Design review of a minibinder against PCu(A)C

A single arginine stands out among the methionines, tyrosines and small residues of this site on PCu(A)C, a copper chaperone from Streptomyces. All structures here are computed models of target and binder together, and the binding outcomes are predictions from them, not measurements.

Target sequence: MGISDARIFLPYGDGRYTSVYFRIANSGDADDELTSVTSPEMEEAMLSTDRSNGQGAASMTMVGSATVPGGGTLAMSPYGLNVMVKTKTKTHWRPGDSVPFVLHFRHSGSRKSLAVVVRPGID

Starting binder, 85 residues: MDKKIYEKLKKAKEENYSTKEILEILKEVKDKYDNDIIEEVYEDAKEALEKEKNGESNMKIVGYSDEIPIILIQFPNKFYMLRYN

Folding the sequences together gives this model.
């Protein structure tokens, strides 16, 4: 299980919510499942999927897990699967800072990742 | 959504409005805009008001940003994002 391209947006305004994205490659033969994401800097982290109609409204629905196909890749994006996070405190992040995460898989155990802070503005 | 409605939702967050008060604002949004996601927000808010009688998690406005003009609304299993134009 390989993790790459981890990115986290600066939180909206004075809020503590934002989204983080990972690219997950499963080199094994069998499917696996991402069951949770944790971080020492987050109060909550939730797997979610987005739906948008392009008219200024979007829905983000929580899911319990996400399948990483055997021999395949699960790539998170703003238009699909992502991780909604709530920070423990107001952040002082700058673009380029690193935020630590641990991804928990049903069969492969845990993998550490550093998400790079980026500016919001990419839909 | 228009700036007037955005300001009402922002004020509702700042002043900690009840679920019923927020629902009244969302009815105004639903009635003004022909948008299926906005309809869902309104229907989920009605359900949240009914569920408060049982002590369950309710609807909450959890964030806004004047720079990217959005309102973020949390429900037990989903979030909605509403932007003003």
């Amino acid at each position: 299980m390989g993790i790459s391209d981890a990115r986290i947006f600066l939180p909206y305004g004075d809020g503590r919510y934002t989204s983080v994205y990972f690219r997950i490659a499963n080199s094994g033969d069998a499917d696996d499942e991402l069951t949770s994401v944790t971080s020492p800097e987050m109060e909550e982290a939730m797997l979610s999927t987005d739906r948008s109609n392009g008219q200024g409204a979007a829905s983000m629905t929580m899911v319990g897990s996400a399948t990483v196909p055997g021999g395949g890749t699960l790539a998170m994006s703003p238009y699909g699967l992502n991780v909604m996070v709530k920070t423990k405190t107001k952040t002082h992040w700058r673009p380029g800072d690193s935020v630590p995460f641990v991804l928990h898989f049903r069969h492969s155990g845990s993998r550490k990742s550093l998400a790079v802070v980026v500016r919001p503005g990419i839909d | 959504m228009d700036k007037k409605i955005y300001e009402k939702l922002k004020k509702a967050k700042e002043e900690n409005y009840s679920t019923k008060e927020i629902l009244e604002i969302l009815k105004e949004v639903k009635d003004k805009y022909d948008n299926d996601i906005i309809e869902e927000v309104y229907e989920d808010a009605k359900e949240a008001l009914e569920k408060e009688k049982n002590g369950e998690s309710n609807m909450k406005i959890v964030g806004y940003s004047d720079e990217i003009p959005i309102i973020l609304i949390q429900f037990p299993n989903k979030f909605y994002m509403l932007r003003y134009n």

The binder's third strand pairs backbone to backbone with target G56, A58 and M60. Its third helix and the preceding loop meet target R51 and N53, while its sheet lies against target Y12 and Y17. This design is the first baseline, and a variant replaces the baseline only when it is predicted to bind more tightly.

Variant 1 makes D34Y, I68S and L82Y. Binder loop residue D34 grazes target Q55, loop residue I68 rests on target P120, and L82 in the third strand covers target A57. Predicted binding is essentially unchanged, so the baseline stays. Y34 and Y82 keep the old contacts while S68 only brushes P120, suggesting that the isoleucine contributes little.

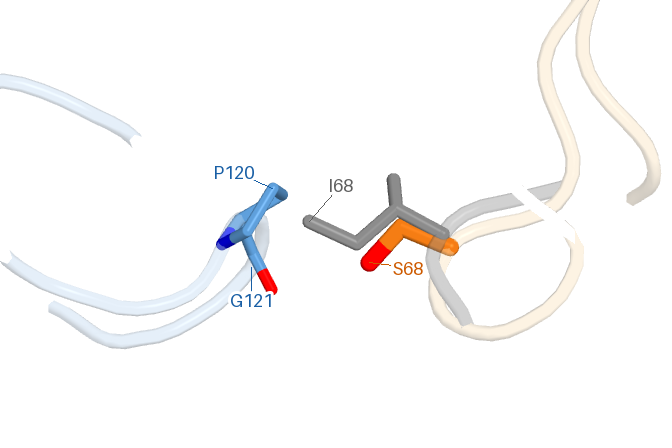
I68S near target P120 and G121, with the old binder laid onto the new pose, the old side chain gray, the new one orange and target residues blue. Dashes in these pictures mark polar contacts in a single prediction; the description keeps to bonds found in a majority of the models.

Variant 2 combines Y64L and K78P. In the binder's first strand Y64 lightly touches target Y12, G13 and D14, and in its third K78 skims target S59, M60 and T61. The pair is expected to hurt and is dropped. No reliable pose emerges. Proline lacks an amide hydrogen and may distort the pairing strand, though Y64L could also contribute.

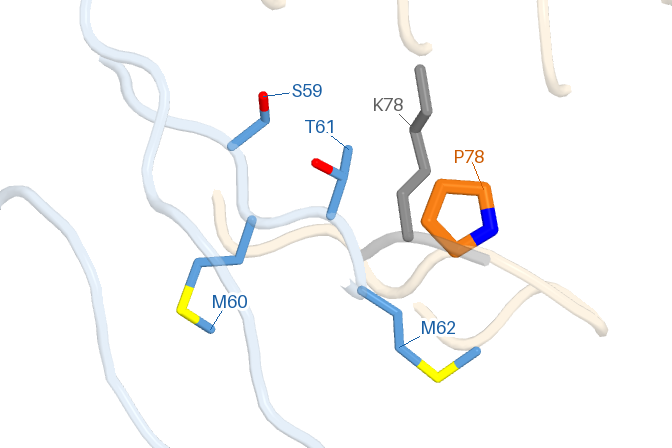
K78P with target S59, M60, T61 and M62.

Variant 3 tries N35D and D36E. Binder loop residue N35 hydrogen bonds to target N53 and Q55, while helical D36 bonds to N53 and forms a salt bridge with target R51. This variant is predicted to bind more weakly and is set aside. Its placement is uncertain, but losing a hydrogen bond donor and lengthening the neighboring acid could upset this polar cluster.

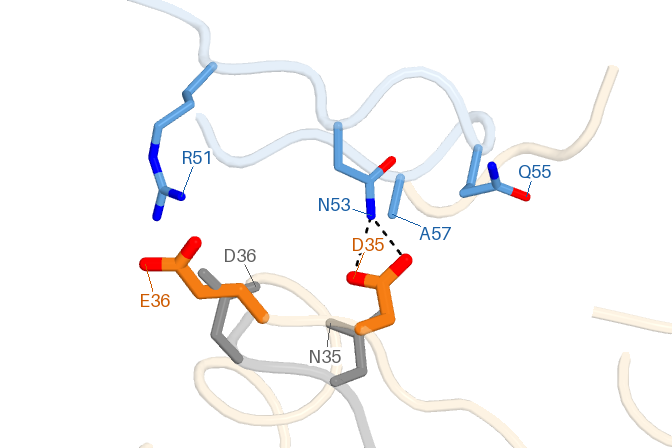
N35D and D36E with target R51, N53, Q55 and A57.

Variant 4 pairs I37L with L82E. From the third helix, binder I37 nestles against target R51, S52, N53, A57 and A58, and binder L82 also touches A57. Predicted binding is weaker, and neither substitution is kept. With no dependable pose, a poorer fit for leucine and a charge against alanine's methyl group are both only possible causes.

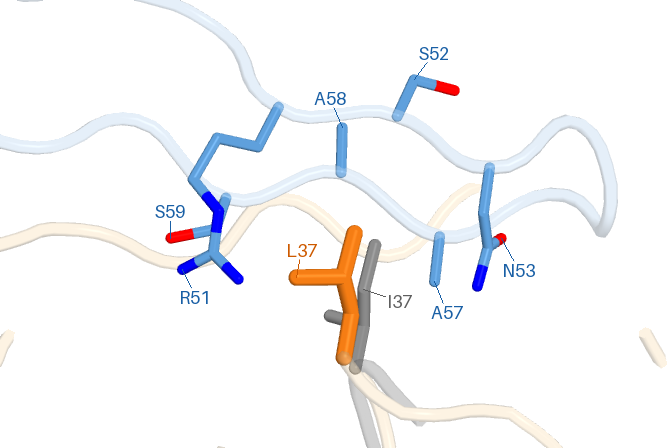
I37L with target R51, S52, N53, A57, A58 and S59.

Variant 5 introduces N77S and L82S. Binder loop residue N77 has faint contact with target M60, T61 and M62, and L82 lies on target A57. The combination is expected to reduce affinity, so the baseline holds. The pose is again unresolved. Position 82 may need a large nonpolar surface, which tyrosine offers and serine and glutamate lack, but it never changes alone.

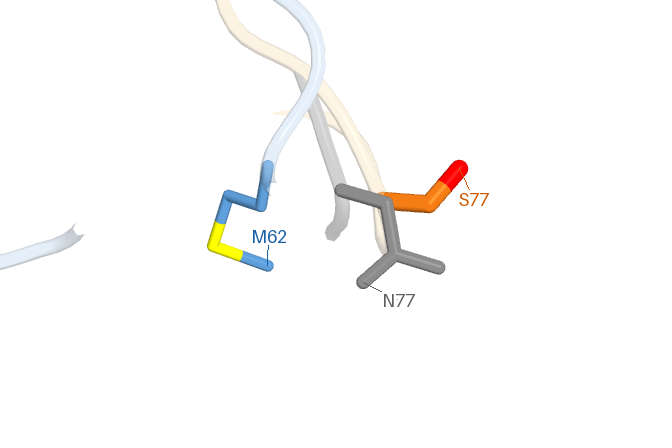
N77S with target M62.

Variant 6 makes S65D and I68R. Binder S65, in the first strand, just reaches target G13, and I68 sits on target P120. Together they are predicted to improve binding and become the baseline. D65 presses against G13 and hydrogen bonds to its backbone. R68 contacts target Y12 and P120 and bonds to the backbone of target L10 and P11, while binder L72 now reaches Y12. Exposed loop backbone plausibly suits these polar groups, although their shares cannot be separated.

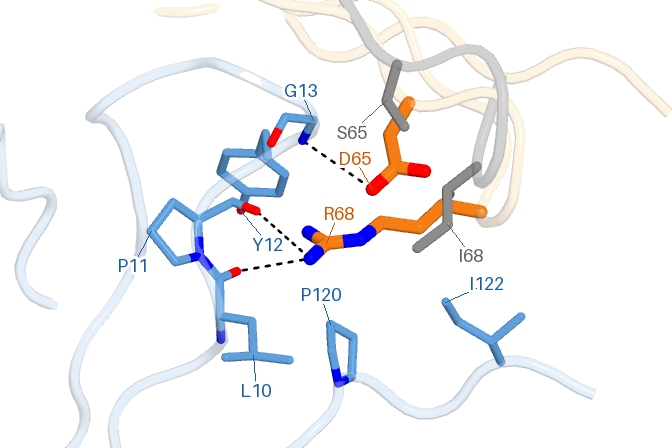
I68R and S65D with target L10, P11, Y12, G13, P120 and I122.

Variant 7 tests E40A and L72Y. Binder E40, in the third helix, forms a salt bridge with target R51, and L72 in the second strand lies against target Y12 and Y17. The substitutions are predicted to impair binding and are discarded. No trustworthy pose results. Alanine cannot make the salt bridge, and another ring might crowd the target's tyrosines.

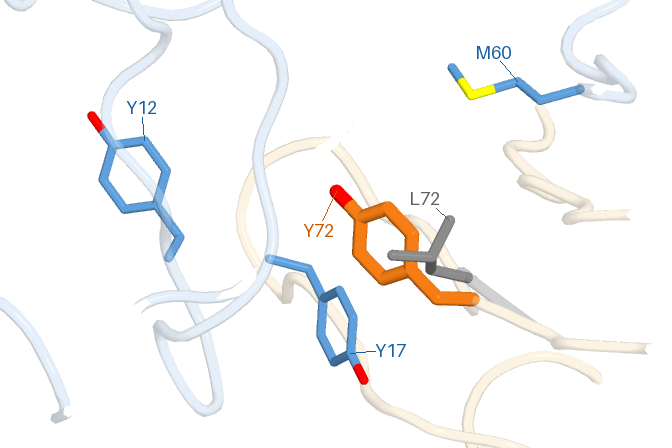
L72Y with target Y12, Y17 and M60.

Variant 8 brings D34I, S57P and G63A. Binder D34 grazes target Q55, while binder S57 in a loop and G63 in the first strand have no consistent target contact. Predicted binding is much stronger, and all three carry forward. I34 still only grazes Q55, P57 stays clear, and A63 brushes target Y12. These contacts do not explain the gain. Proline and alanine may stiffen the binder in a useful shape.

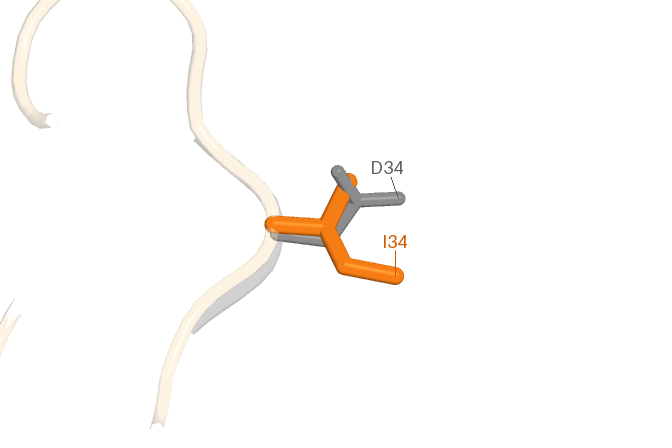
D34I, with no target residue close enough to be drawn.

Variant 9 makes D36E, E40D and K78R. Both binder acids pair with target R51, D36 also bonds to target N53, and binder K78 now rests on target T61. The set is expected to make little difference and is not adopted. E36 largely lets go, D40 keeps its salt bridge, and R78 contacts target S59 and hydrogen bonds to T61. Gains and losses may cancel.

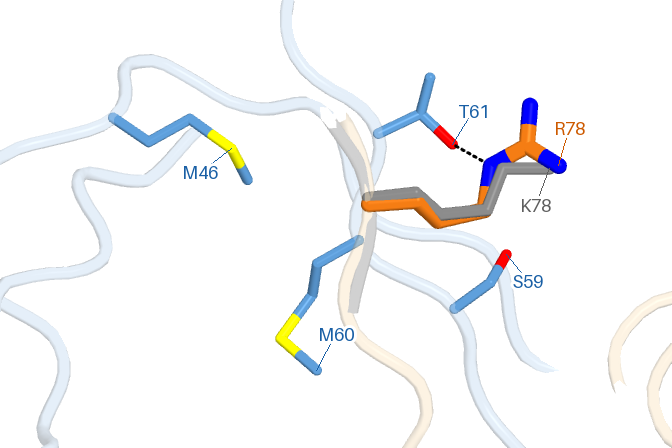
K78R with target M46, S59, M60 and T61.

Variant 10 combines E40S and A63L. Binder E40 pairs with target R51, and A63 lightly touches target Y12. The changes are expected to hurt, leaving the baseline in place. S40 has no lasting contact. L63 meets target Y12 and Y17, but binder L72 loses Y12 and binder Q74 loses a hydrogen bond to Y17. Crowding here could add to the cost of the missing salt bridge.

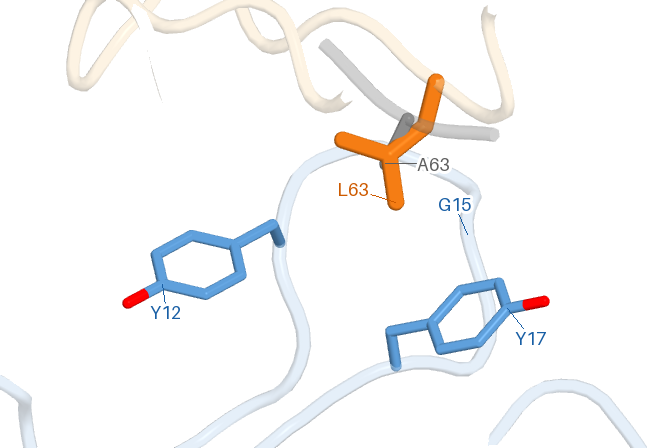
A63L with target Y12, G15 and Y17.

Variant 11 installs I37R and E40R. Binder I37 fits against the target stretch from R51 to A58, and E40 pairs with R51. This variant is predicted to bind far more weakly and is rejected. R37 hydrogen bonds to target S59 and the R51 backbone, but R40 finds no partner, binder N35 and D36 release target N53, and the D36 salt bridge disappears. Positive charge beside R51 probably disrupts the cluster.

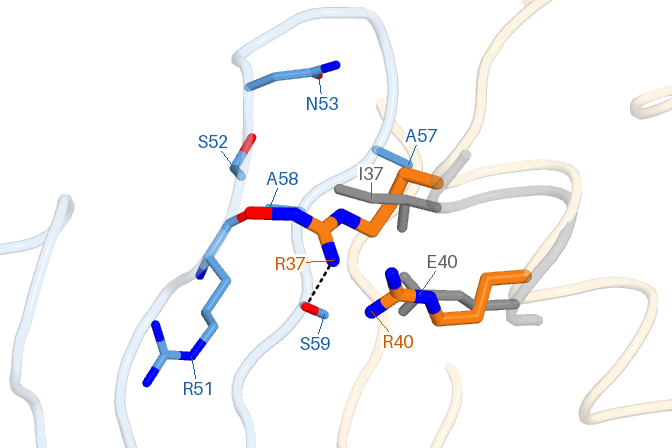
I37R and E40R with target R51, S52, N53, A57, A58 and S59.

Variant 12 makes E40A, R68V and Y80F. Binder E40 pairs with target R51, R68 lies along target Y12 and P120, and Y80 in the third strand covers target S59. Predicted binding is weaker, so none is kept. F80 preserves its contact, A40 has none, and V68 merely skims target Y12 and D123. The lost salt bridge and shorter reach at 68 are the likelier causes.

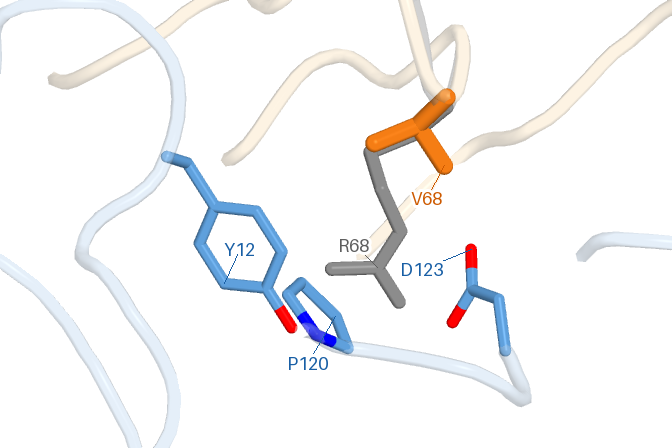
R68V with target Y12, P120 and D123.

Variant 13 tries I37E, E40W and N77L. Binder I37 and E40 both engage target R51, and binder N77 now touches target M62 and pairs with its backbone. The trio is expected to reduce affinity sharply and is dropped. E37 bonds to the target N53 backbone but covers less surface, W40 leans on R51 without a charge, and L77 keeps only the backbone bond. Binder D36 loses R51 and N53, as in variant 11, suggesting that a charge at 37 unsettles its neighbors.

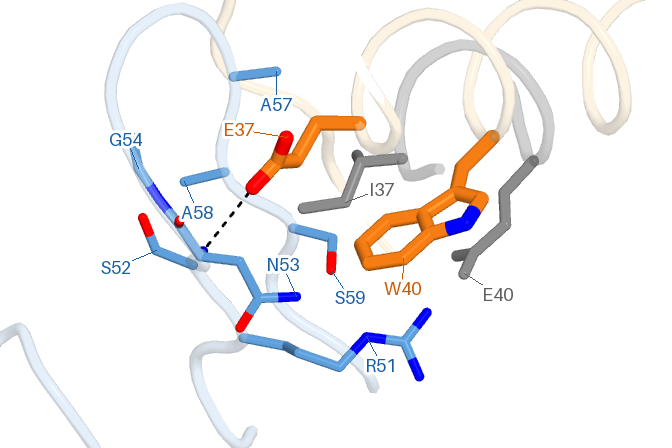
I37E and E40W with target R51, S52, N53, G54, A57, A58 and S59.

Variant 14 pairs M81Q with Y84E. Binder M81, in the third strand, touches target Y12 and M60 and pairs with the target A58 backbone, while loop residue Y84 has no regular target contact. The pair is expected to enhance affinity and becomes the baseline. Q81 keeps the backbone bond and trades nonpolar contact for a hydrogen bond to Y12. An amide may suit that tyrosine's polar hydroxyl, though E84, still out of contact, could act indirectly.

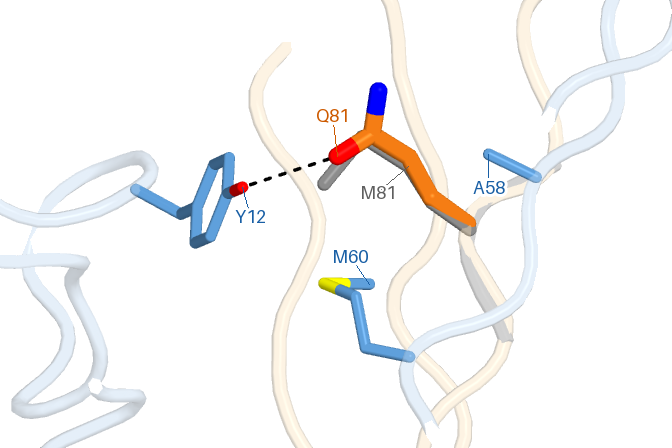
M81Q with target Y12, A58 and M60.

Variant 15 makes I34D and N54K. Binder I34 grazes target Q55, and binder N54 in the third helix stays off the target. Predicted binding is much weaker, and the baseline stands. D34 gains a hydrogen bond to target N53 and K54 makes no contact, so the interface offers no explanation. With variant 8, this hints that isoleucine is preferable to aspartate at 34, though neither variant isolates it.

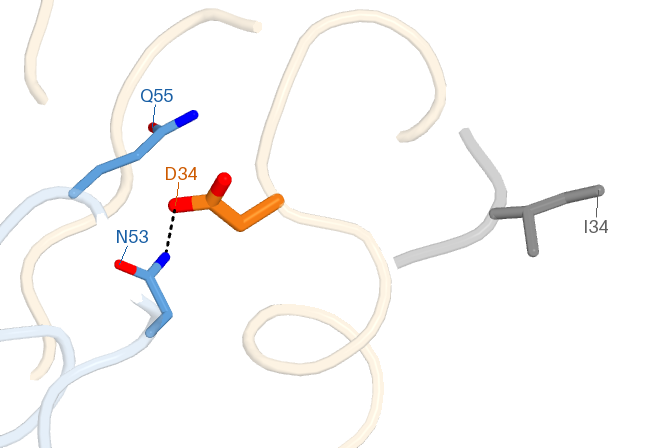
I34D near target N53 and Q55, with the old binder laid onto the new pose.

Variant 16 tests K51A in the binder's third helix and N58S in the following loop, neither position having a persistent target contact. Predicted binding stays about level, and the baseline is retained. The new side chains also remain off the target, which probably accounts for the tolerance.

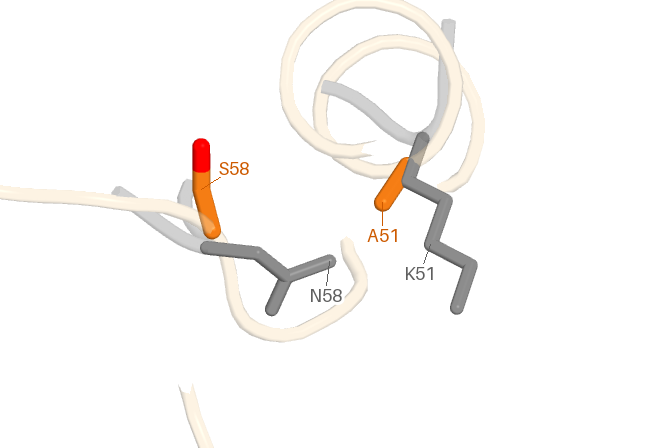
K51A and N58S, with no target residue close enough to be drawn.

The best design is variant 14, carrying D34I, S57P, G63A, S65D, I68R, M81Q and Y84E. It is predicted to bind much more tightly than the start, with a confidently modeled interface.

Final binder: MDKKIYEKLKKAKEENYSTKEILEILKEVKDKYINDIIEEVYEDAKEALEKEKNGEPNMKIVAYDDERPIILIQFPNKFYQLREN

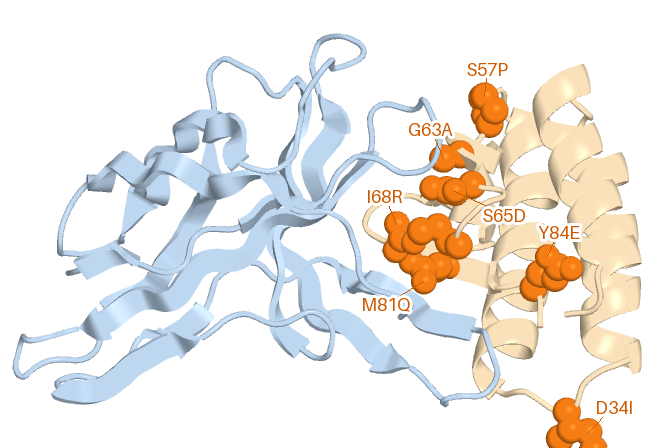
The final complex, with the target pale blue, the binder pale orange and side chains that differ from the start as orange spheres.

The predictions favor a binder whose residues 77 to 83 pair with the backbone of target G56, A58, M60 and M62. Binder F79 lies against target Y17, M46, M60 and M84, and a large, mostly nonpolar residue at 82 covers target A57. Around target R51 and N53, they favor binder N35, D36, I37 and an acid at 40, since every variant that removes that acid is predicted to bind more weakly. Around target Y12, G13, Y17 and P120, they favor nonpolar binder V62, I70 and L72, a small residue at 63, hydrogen bonding from D65, Q74 and Q81, and the long reach of R68. I34 and P57 accompany the largest predicted gain despite little or no contact. On evidence from combined substitutions, they disfavor charge at 37, aspartate at 34, proline in the pairing strand, and extra bulk at 63 or 72.